Researcher: What is the target, and where does the binder sit?

Modeller: It is an aldo-keto reductase from Bacilli, possibly just one domain of it. The binder, a nanobody, sits across two helices and the loops that follow them.

Researcher: The target sequence is MTLYDKFYLNDGTTLPHVGLGTVHIQGGKGIHQVHSALDVGYRVLDTATGYNNEGMVGEAVRSSSIPREQLYVSDKLPGLAHQYDKAIDLIQETLYRTGLDYFDKYLIHWPNPKEGLYVEAWQALVDAQKYGLIKTIGVSNVFT

The starting nanobody is EVQLVESGGGLVQAGGSLRLSCVASGITISDHLIAWYRQPPGNERDWVATIYKSTINYADSVKGRFTVSRDNAKNTLYLQMNSLEPEDTATYYCWDLRSRIWGQGTLVTVSS

Structure prediction before any mutation:
């Protein structure tokens, strides 16, 4: 798998194994780190609300010389956004924080399966995909 | 106060065309995600299309036949409907995601 491979998911696609996880990258120094990764061929950027860095990731994407459509940016819905309206509001907020018009991938980050509300969060992702805010949706940290 | 007012509905023969308008007040439509929905008689509202910034998405059933455009100076959204089919008969609504406000709707009837 090369650094330039695109995600391909179960709708006929698969994800590449190689992408830049941003969990330890923050602030203005973080923008330079992301740009350095892009310079060496990374095209996939993974963030989440809990990484506390969405603004930096968004700024790095928007200030990059690489066209947005050649970048693959993913985010995650935290488990606290269980209800449909809260999930929709959070997705909009992550777009505001990143300054992006859309995400390429958005996952449910499900830390507590016993709460039983992920069906509403899933419907929010389905609707966000319908609206064009998210291209690909899925779940993570689920053992089923 | 957010208001959305649809207009341009009417009776049209199958294969025909119609342009709907959605005039907004209380918001700047270029800053908002605005959607077109339709409600066929006796059915639930169905999503038709969405515009947000430079991104426009369409339901599969209307893709290639319907076109969304925006006039920011008039704060107005348009839905150009071509190659109309009887199944397109519905009351058409615009909807603002942020405020959750619906327009009052405009009726489109497509006769065979």
């Amino acid at each position: 798998m090369t650094l330039y491979d695109k995600f391909y998911l179960n709708d006929g696609t698969t994800l590449p194994h190689v992408g830049l996880g941003t969990v330890h990258i923050q602030g203005g120094k973080g923008i330079h780190q992301v740009h350095s990764a892009l310079d060496v061929g990374y095209r996939v950027l993974d963030t989440a609300t809990g990484y506390n860095n969405e603004g930096m990731v968004g700024e790095a994407v928007r200030s990059s010389s690489i066209p947005r459509e050649q970048l693959y940016v993913s985010d995650k819905l935290p488990g606290l956004a269980h209800q449909y309206d809260k999930a929709i509001d959070l997705i909009q907020e992550t777009l505001y924080r990143t300054g992006l018009d859309y995400f390429d991938k958005y996952l449910i980050h499900w830390p507590n399966p016993k709460e039983g509300l992920y069906v509403e969060a899933w419907q929010a992702l389905v609707d966000a995909q319908k609206y064009g805010l998210i291209k690909t949706i899925g779940v993570s940290n689920v053992f089923t | 106060e957010v208001q959305l007012v649809e207009s341009g509905g009417g009776l049209v023969q199958a294969g025909g065309s119609l342009r709907l308008s959605c005039v907004a007040s209380g918001i700047t439509i270029s800053d908002h995600l605005i959607a077109w929905y339709r409600q066929p008689p006796g059915n639930e509202r169905d999503w038709v299309a969405t515009i947000y910034k430079s991104t426009i998405n369409y339901a599969d059933s209307v893709k290639g036949r319907f076109t969304v455009s925006r006039d920011n100076a008039k704060n107005t959204l348009y839905l150009q409907m071509n190659s109309l089919e009887p199944e397109d008969t519905a009351t058409y609504y615009c909807w603002d995601l942020r405020s959750r406000i619906w327009g009052q709707g405009t009726l489109v009837t497509v006769s065979s």

How should I read the results?

Modeller: Every structure and every change in binding comes from a computer prediction, and nothing is measured. Numbering runs sequentially along each chain, without an antibody scheme. Each round is compared with the parent sequence, the best design up to then.

Researcher: The first round is S54T+L97F. Binder Ser54 in CDR2 grazes target Asp101, and Leu97 in CDR3 rests against target Gln92. What happens?

Modeller: Predicted affinity is far lower, and no reliable pose emerges. Both edits add bulk, but their effects cannot be separated. Neither is kept.

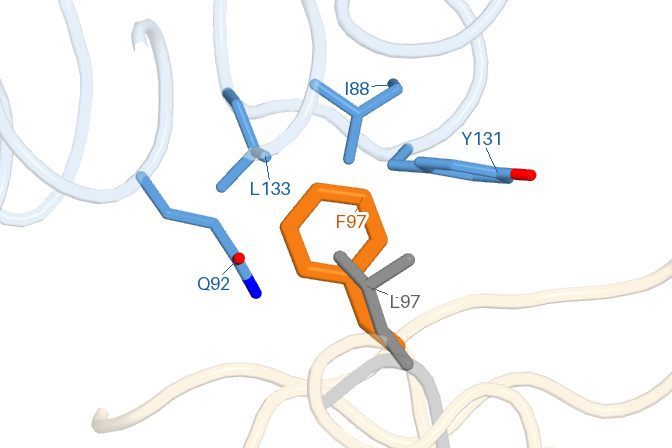
L97F is shown near target Ile88, Gln92, Tyr131 and Leu133, with the old side chain gray, the new one orange and target residues blue. The close-ups each come from a single predicted structure, whose polar contacts are dashed; a bond that most other predictions lack is treated as absent in the text.

Researcher: Next is L33T+T55F+L97F. Binder Leu33 in CDR1 lies against target Tyr131 and Leu133, Thr55 in CDR2 brushes target Gly132, and Leu97 again starts on Gln92.

Modeller: This also gives much lower predicted affinity, with an uncertain placement. L97F is common to both rounds, which makes it a suspect, but it never appears alone. The parent sequence stays.

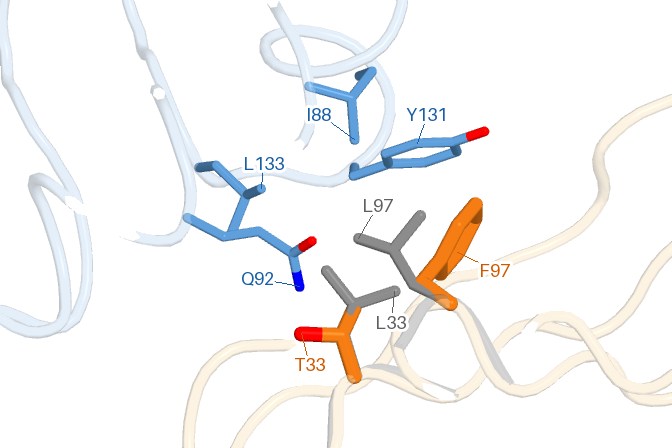
L97F and L33T are overlaid on the parent pose, near target Ile88, Gln92, Tyr131 and Leu133.

Researcher: What about K53N? Binder Lys53 in CDR2 lies against target Asp101 and forms a salt bridge with it.

Modeller: Predicted affinity is sharply lower, and the complex has no dependable pose. Asparagine gives up both length and charge, so it may fail to reach this target loop. Lys53 stays.

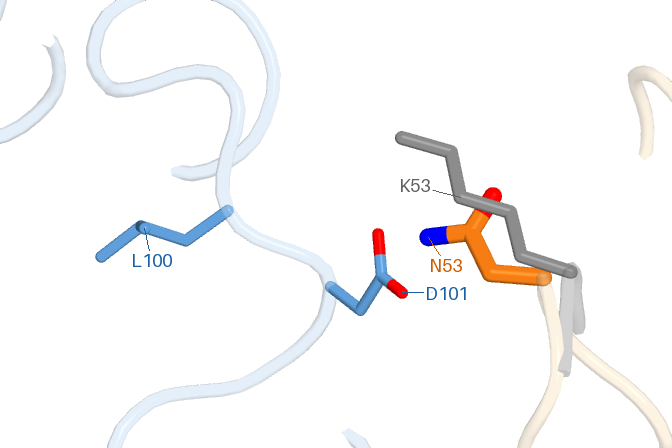
K53N is overlaid on the parent pose, beside target Leu100 and Asp101.

Researcher: Now L33V+R100Y. Binder Leu33 touches target Tyr131 and Leu133, while Arg100 in CDR3 makes salt bridges to target Asp85 and Asp89.

Modeller: Predicted affinity is about the same. Val33 keeps Tyr131 but loses Leu133, and Tyr100 hydrogen-bonds to Asp89. Binder Asn57 also gains a hydrogen bond to the backbone of target Lys130. These bonds may offset the losses. The edits are not carried forward.

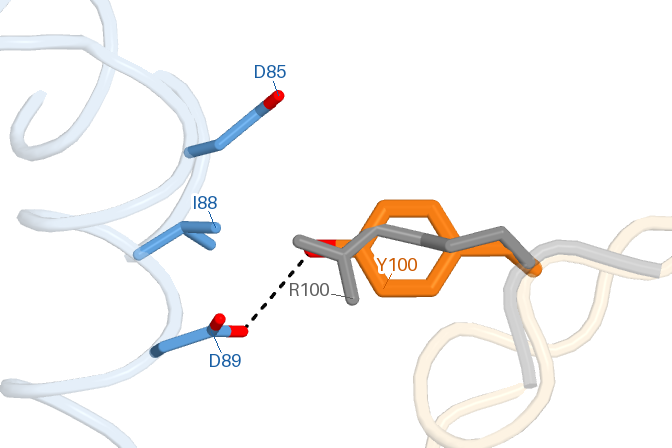
R100Y is shown with target Asp85, Ile88 and Asp89.

Researcher: And N57F+R100E? Binder Asn57 in CDR2 leans on target Tyr131, and Arg100 pairs with Asp85 and Asp89.

Modeller: The result is far lower predicted affinity and no trustworthy pose. Glutamate would face acidic target residues, so repulsion is plausible, though the bulky Phe57 could contribute. Both are discarded.

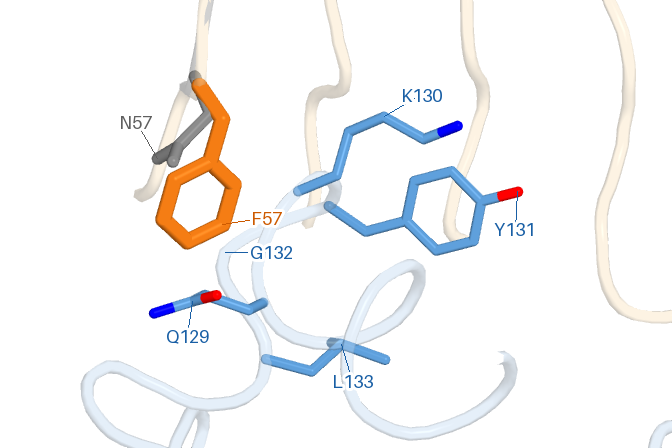
N57F is overlaid on the parent pose, beside the target stretch from Gln129 to Leu133.

Researcher: Then T50N, where binder Thr50 in CDR2 sits against target Tyr131.

Modeller: Predicted affinity is higher. Asn50 keeps that contact and adds a hydrogen bond to the Tyr131 backbone. Its amide probably reaches a polar group that the shorter threonine cannot. T50N joins the parent sequence.

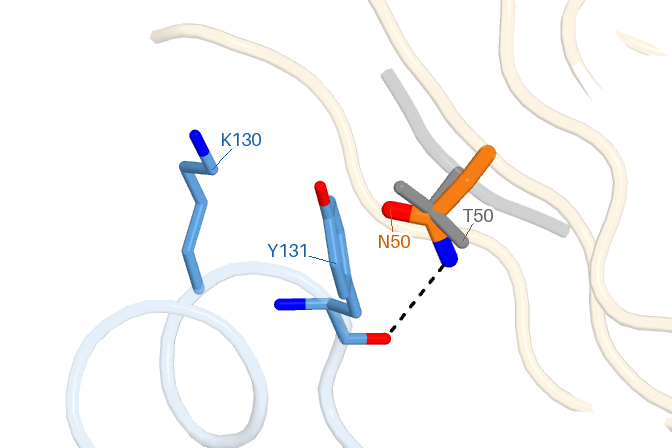
T50N is shown beside target Lys130 and Tyr131.

Researcher: What does N50V+S54K+L97T do? Binder Asn50 has that backbone bond, Ser54 grazes target Asp101, and Leu97 now touches target Ile88, Gln92 and Tyr131.

Modeller: It leaves predicted affinity much lower and the pose unresolved. Valine's side chain cannot hydrogen-bond, and threonine offers less nonpolar surface than leucine. Either could matter, as could Lys54. None is kept.

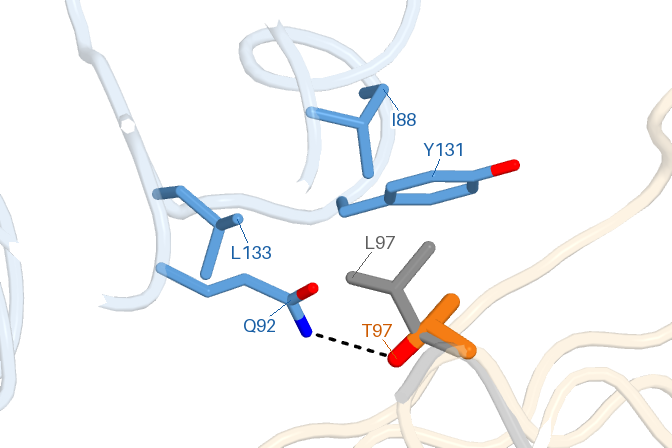
L97T is shown with target Ile88, Gln92, Tyr131 and Leu133.

Researcher: How about T55I? In this parent sequence, binder Thr55 has no consistent contact with the target.

Modeller: Predicted affinity is essentially unchanged. Ile55 reaches target Asp101 and Tyr102, so there seems to be room for it, but the contacts bring no clear gain. Thr55 is retained.

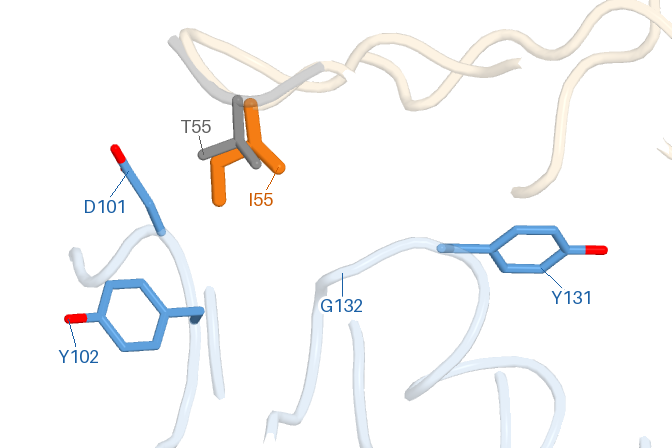
T55I is shown near target Asp101, Tyr102, Tyr131 and Gly132.

Researcher: Next, Y52S+S54L. Binder Tyr52 in CDR2 lies against target Asp101 and Leu133, and Ser54 only skims Asp101.

Modeller: Far lower predicted affinity follows, with no settled pose. Removing the ring probably leaves a gap, although leucine beside an aspartate may also be unfavorable. The parent sequence stands.

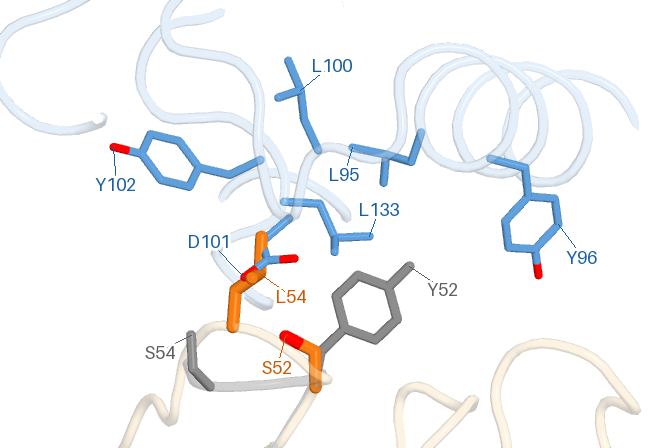
Y52S and S54L are overlaid on the parent pose, near target Leu95, Asp101, Tyr102 and Leu133.

Researcher: And K53R, replacing the binder lysine that makes a salt bridge to target Asp101?

Modeller: Predicted affinity holds about level. Arg53 touches target Gly99 and Asp101 and hydrogen-bonds to the backbone of Leu95, Gly99 and Leu100, but the salt bridge is gone. Binder Tyr52 also gains contact with Leu95, and Arg100 with Asp85. It looks like an even trade, and the edit is not adopted.

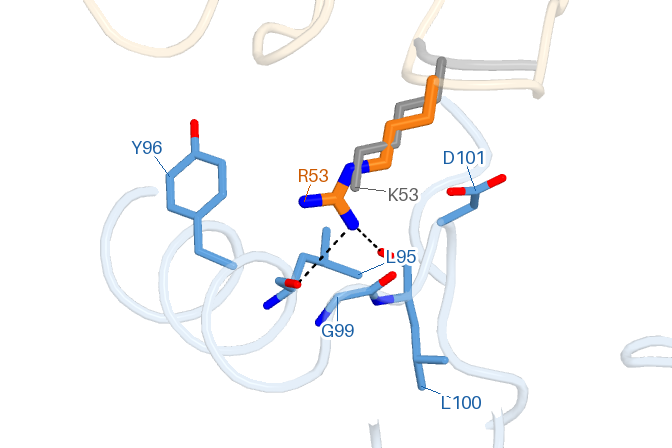
K53R is shown with target Leu95, Gly99, Leu100 and Asp101.

Researcher: What of L33I, at the binder leucine resting on target Tyr131 and Leu133?

Modeller: Predicted affinity is much lower, without a credible pose. Isoleucine branches closer to the backbone, but so does valine, which is tolerated alongside R100Y. The contacts do not explain the difference. Leu33 stays.

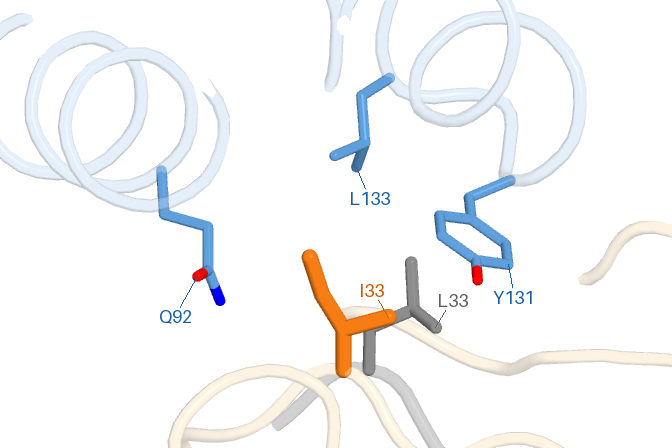
L33I is shown near target Gln92, Tyr131 and Leu133.

Researcher: Now Y52R, where the binder's ring meets target Asp101 and Leu133.

Modeller: Here predicted affinity is lower. Arg52 touches target Leu95 and hydrogen-bonds to the Asp101 backbone, but loses Leu133 and forms no salt bridge. A ring probably suits this partly nonpolar spot better, so Tyr52 remains.

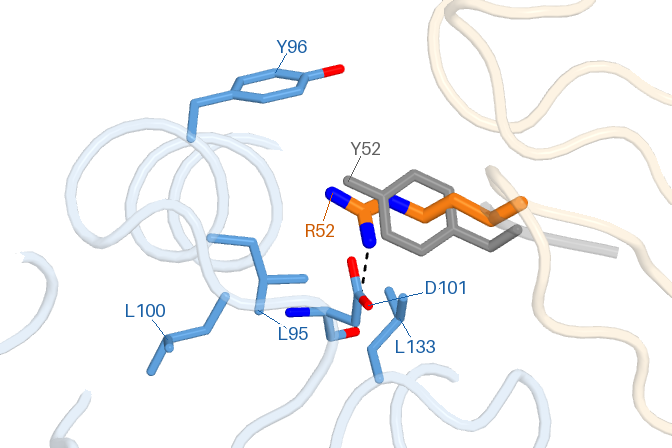
Y52R is shown with target Leu95, Asp101 and Leu133.

Researcher: Then K53M+L97W+R98F. Binder Lys53 pairs with target Asp101, Leu97 touches target Ile88, Gln92 and Tyr131, and Arg98 in CDR3 hydrogen-bonds to target Tyr96.

Modeller: Together they give higher predicted affinity. Trp97 hydrogen-bonds to target Tyr84 and nestles among Ile88, Ala124, Asp127, Ala128, Tyr131 and Leu133. Phe98 covers Gln92 and Leu133. Met53 still touches Asp101, suggesting that length matters more there than charge.

In the binder's framework, Tyr37 gains a hydrogen bond to target Lys130 while Trp47 loses contact with it. Binder Trp95 swaps packing against Tyr131 for a hydrogen bond, and Tyr52 reaches target Leu95. Filling the largely nonpolar groove between the helices is a likely benefit, but no single edit can be credited. All three enter the parent sequence.

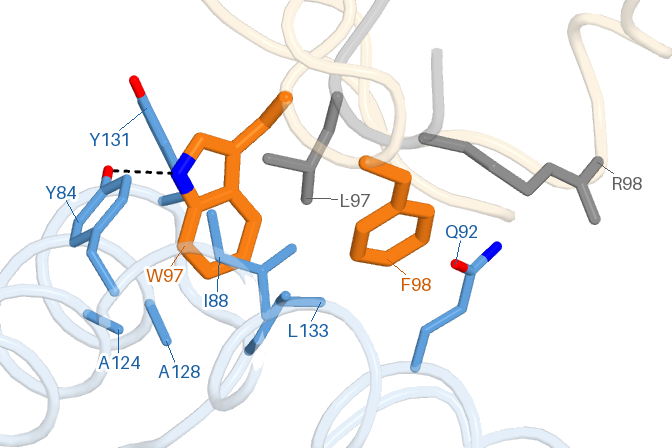
L97W and R98F are shown with target Tyr84, Ile88, Gln92, Ala124, Ala128, Tyr131 and Leu133.

Researcher: What about M53R+T55I? Binder Met53 lies against target Asp101, and Thr55 has no stable partner.

Modeller: Predicted affinity is higher with this pair. Arg53 keeps the Asp101 contact and hydrogen-bonds to the backbone of target Leu100. Ile55 settles against target Asp101, Tyr102 and Gly132. Binder Ser54 gains a backbone hydrogen bond to Asp101, and Phe98 reaches target Ile88.

Arg53 and Ile55 each make little difference alone in the earlier parent sequence, so the gain may depend on their pairing, the altered CDR3, or replacing methionine rather than lysine. Both are kept.

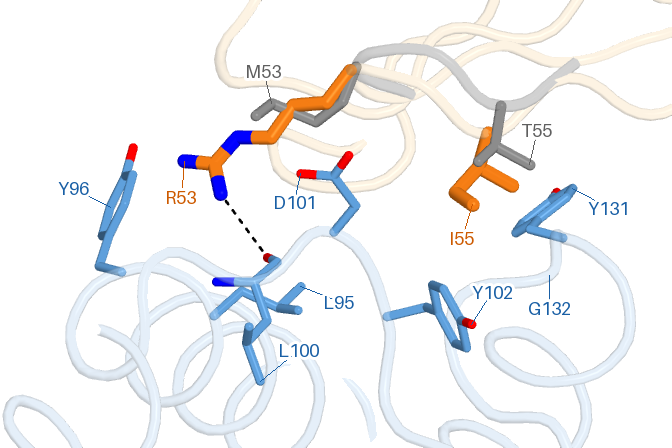
M53R and T55I are shown with target Leu100, Asp101, Tyr102 and Gly132.

Researcher: And F98G? Binder Phe98 covers target Ile88, Gln92 and Leu133.

Modeller: That makes predicted affinity lower. Gly98 only grazes target Asp89 and Gln92. Binder Trp95 loses its hydrogen bond to Tyr131, and Trp97 trades Asp127 for Gln92. New contacts from binder Asp31 to target Tyr96 and Trp47 to Tyr131 do not compensate. The ring probably supplies packing and steadies CDR3, so Phe98 stays.

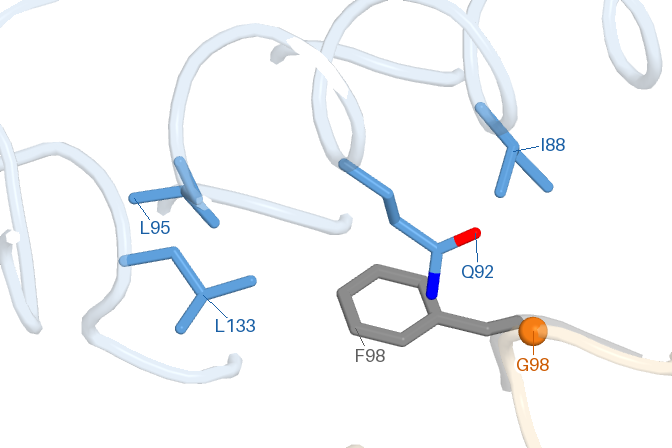
F98G is shown with target Ile88, Gln92, Leu95 and Leu133.

Researcher: Which design comes out best overall?

Modeller: The one carrying T50N+K53R+T55I+L97W+R98F. Its predicted affinity is far higher than at the start, and its interface is modelled with confidence.

Its sequence is EVQLVESGGGLVQAGGSLRLSCVASGITISDHLIAWYRQPPGNERDWVANIYRSIINYADSVKGRFTVSRDNAKNTLYLQMNSLEPEDTATYYCWDWFSRIWGQGTLVTVSS

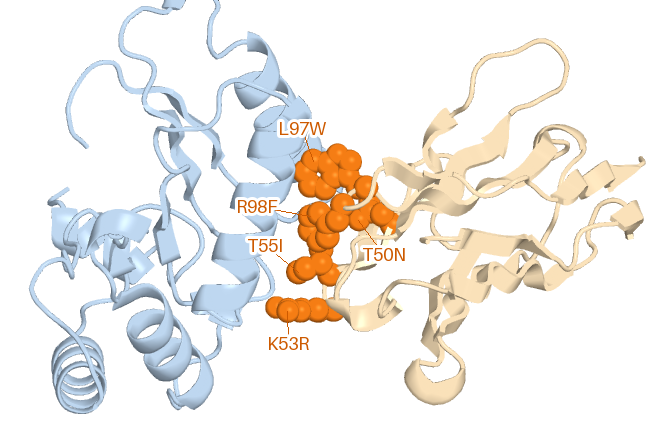
The final complex is shown with the target pale blue, the binder pale orange and the side chains that differ from the start as orange spheres.

Researcher: So what does this target want from a binder?

Modeller: The predictions favor surrounding target Tyr131 with nonpolar contacts from binder Leu33 and Trp97 and hydrogen bonds from Tyr37, Asn50, Asn57 and Trp95. They favor tryptophan at binder position 97 and phenylalanine at 98 over the patch around target Ile88 and Leu133.

Along the target's Asp101 loop, they favor a ring at binder position 52 and a long side chain at 53, best as arginine paired with Ile55. Binder Arg100 complements target Asp85 and Asp89, though tyrosine is tolerated in one combination.

They disfavor isoleucine at binder position 33, arginine at 52, asparagine at 53 and glycine at 98. Glutamate at 100, phenylalanine or threonine at 97, and larger residues at 54 also look risky, but that evidence comes only from combined edits.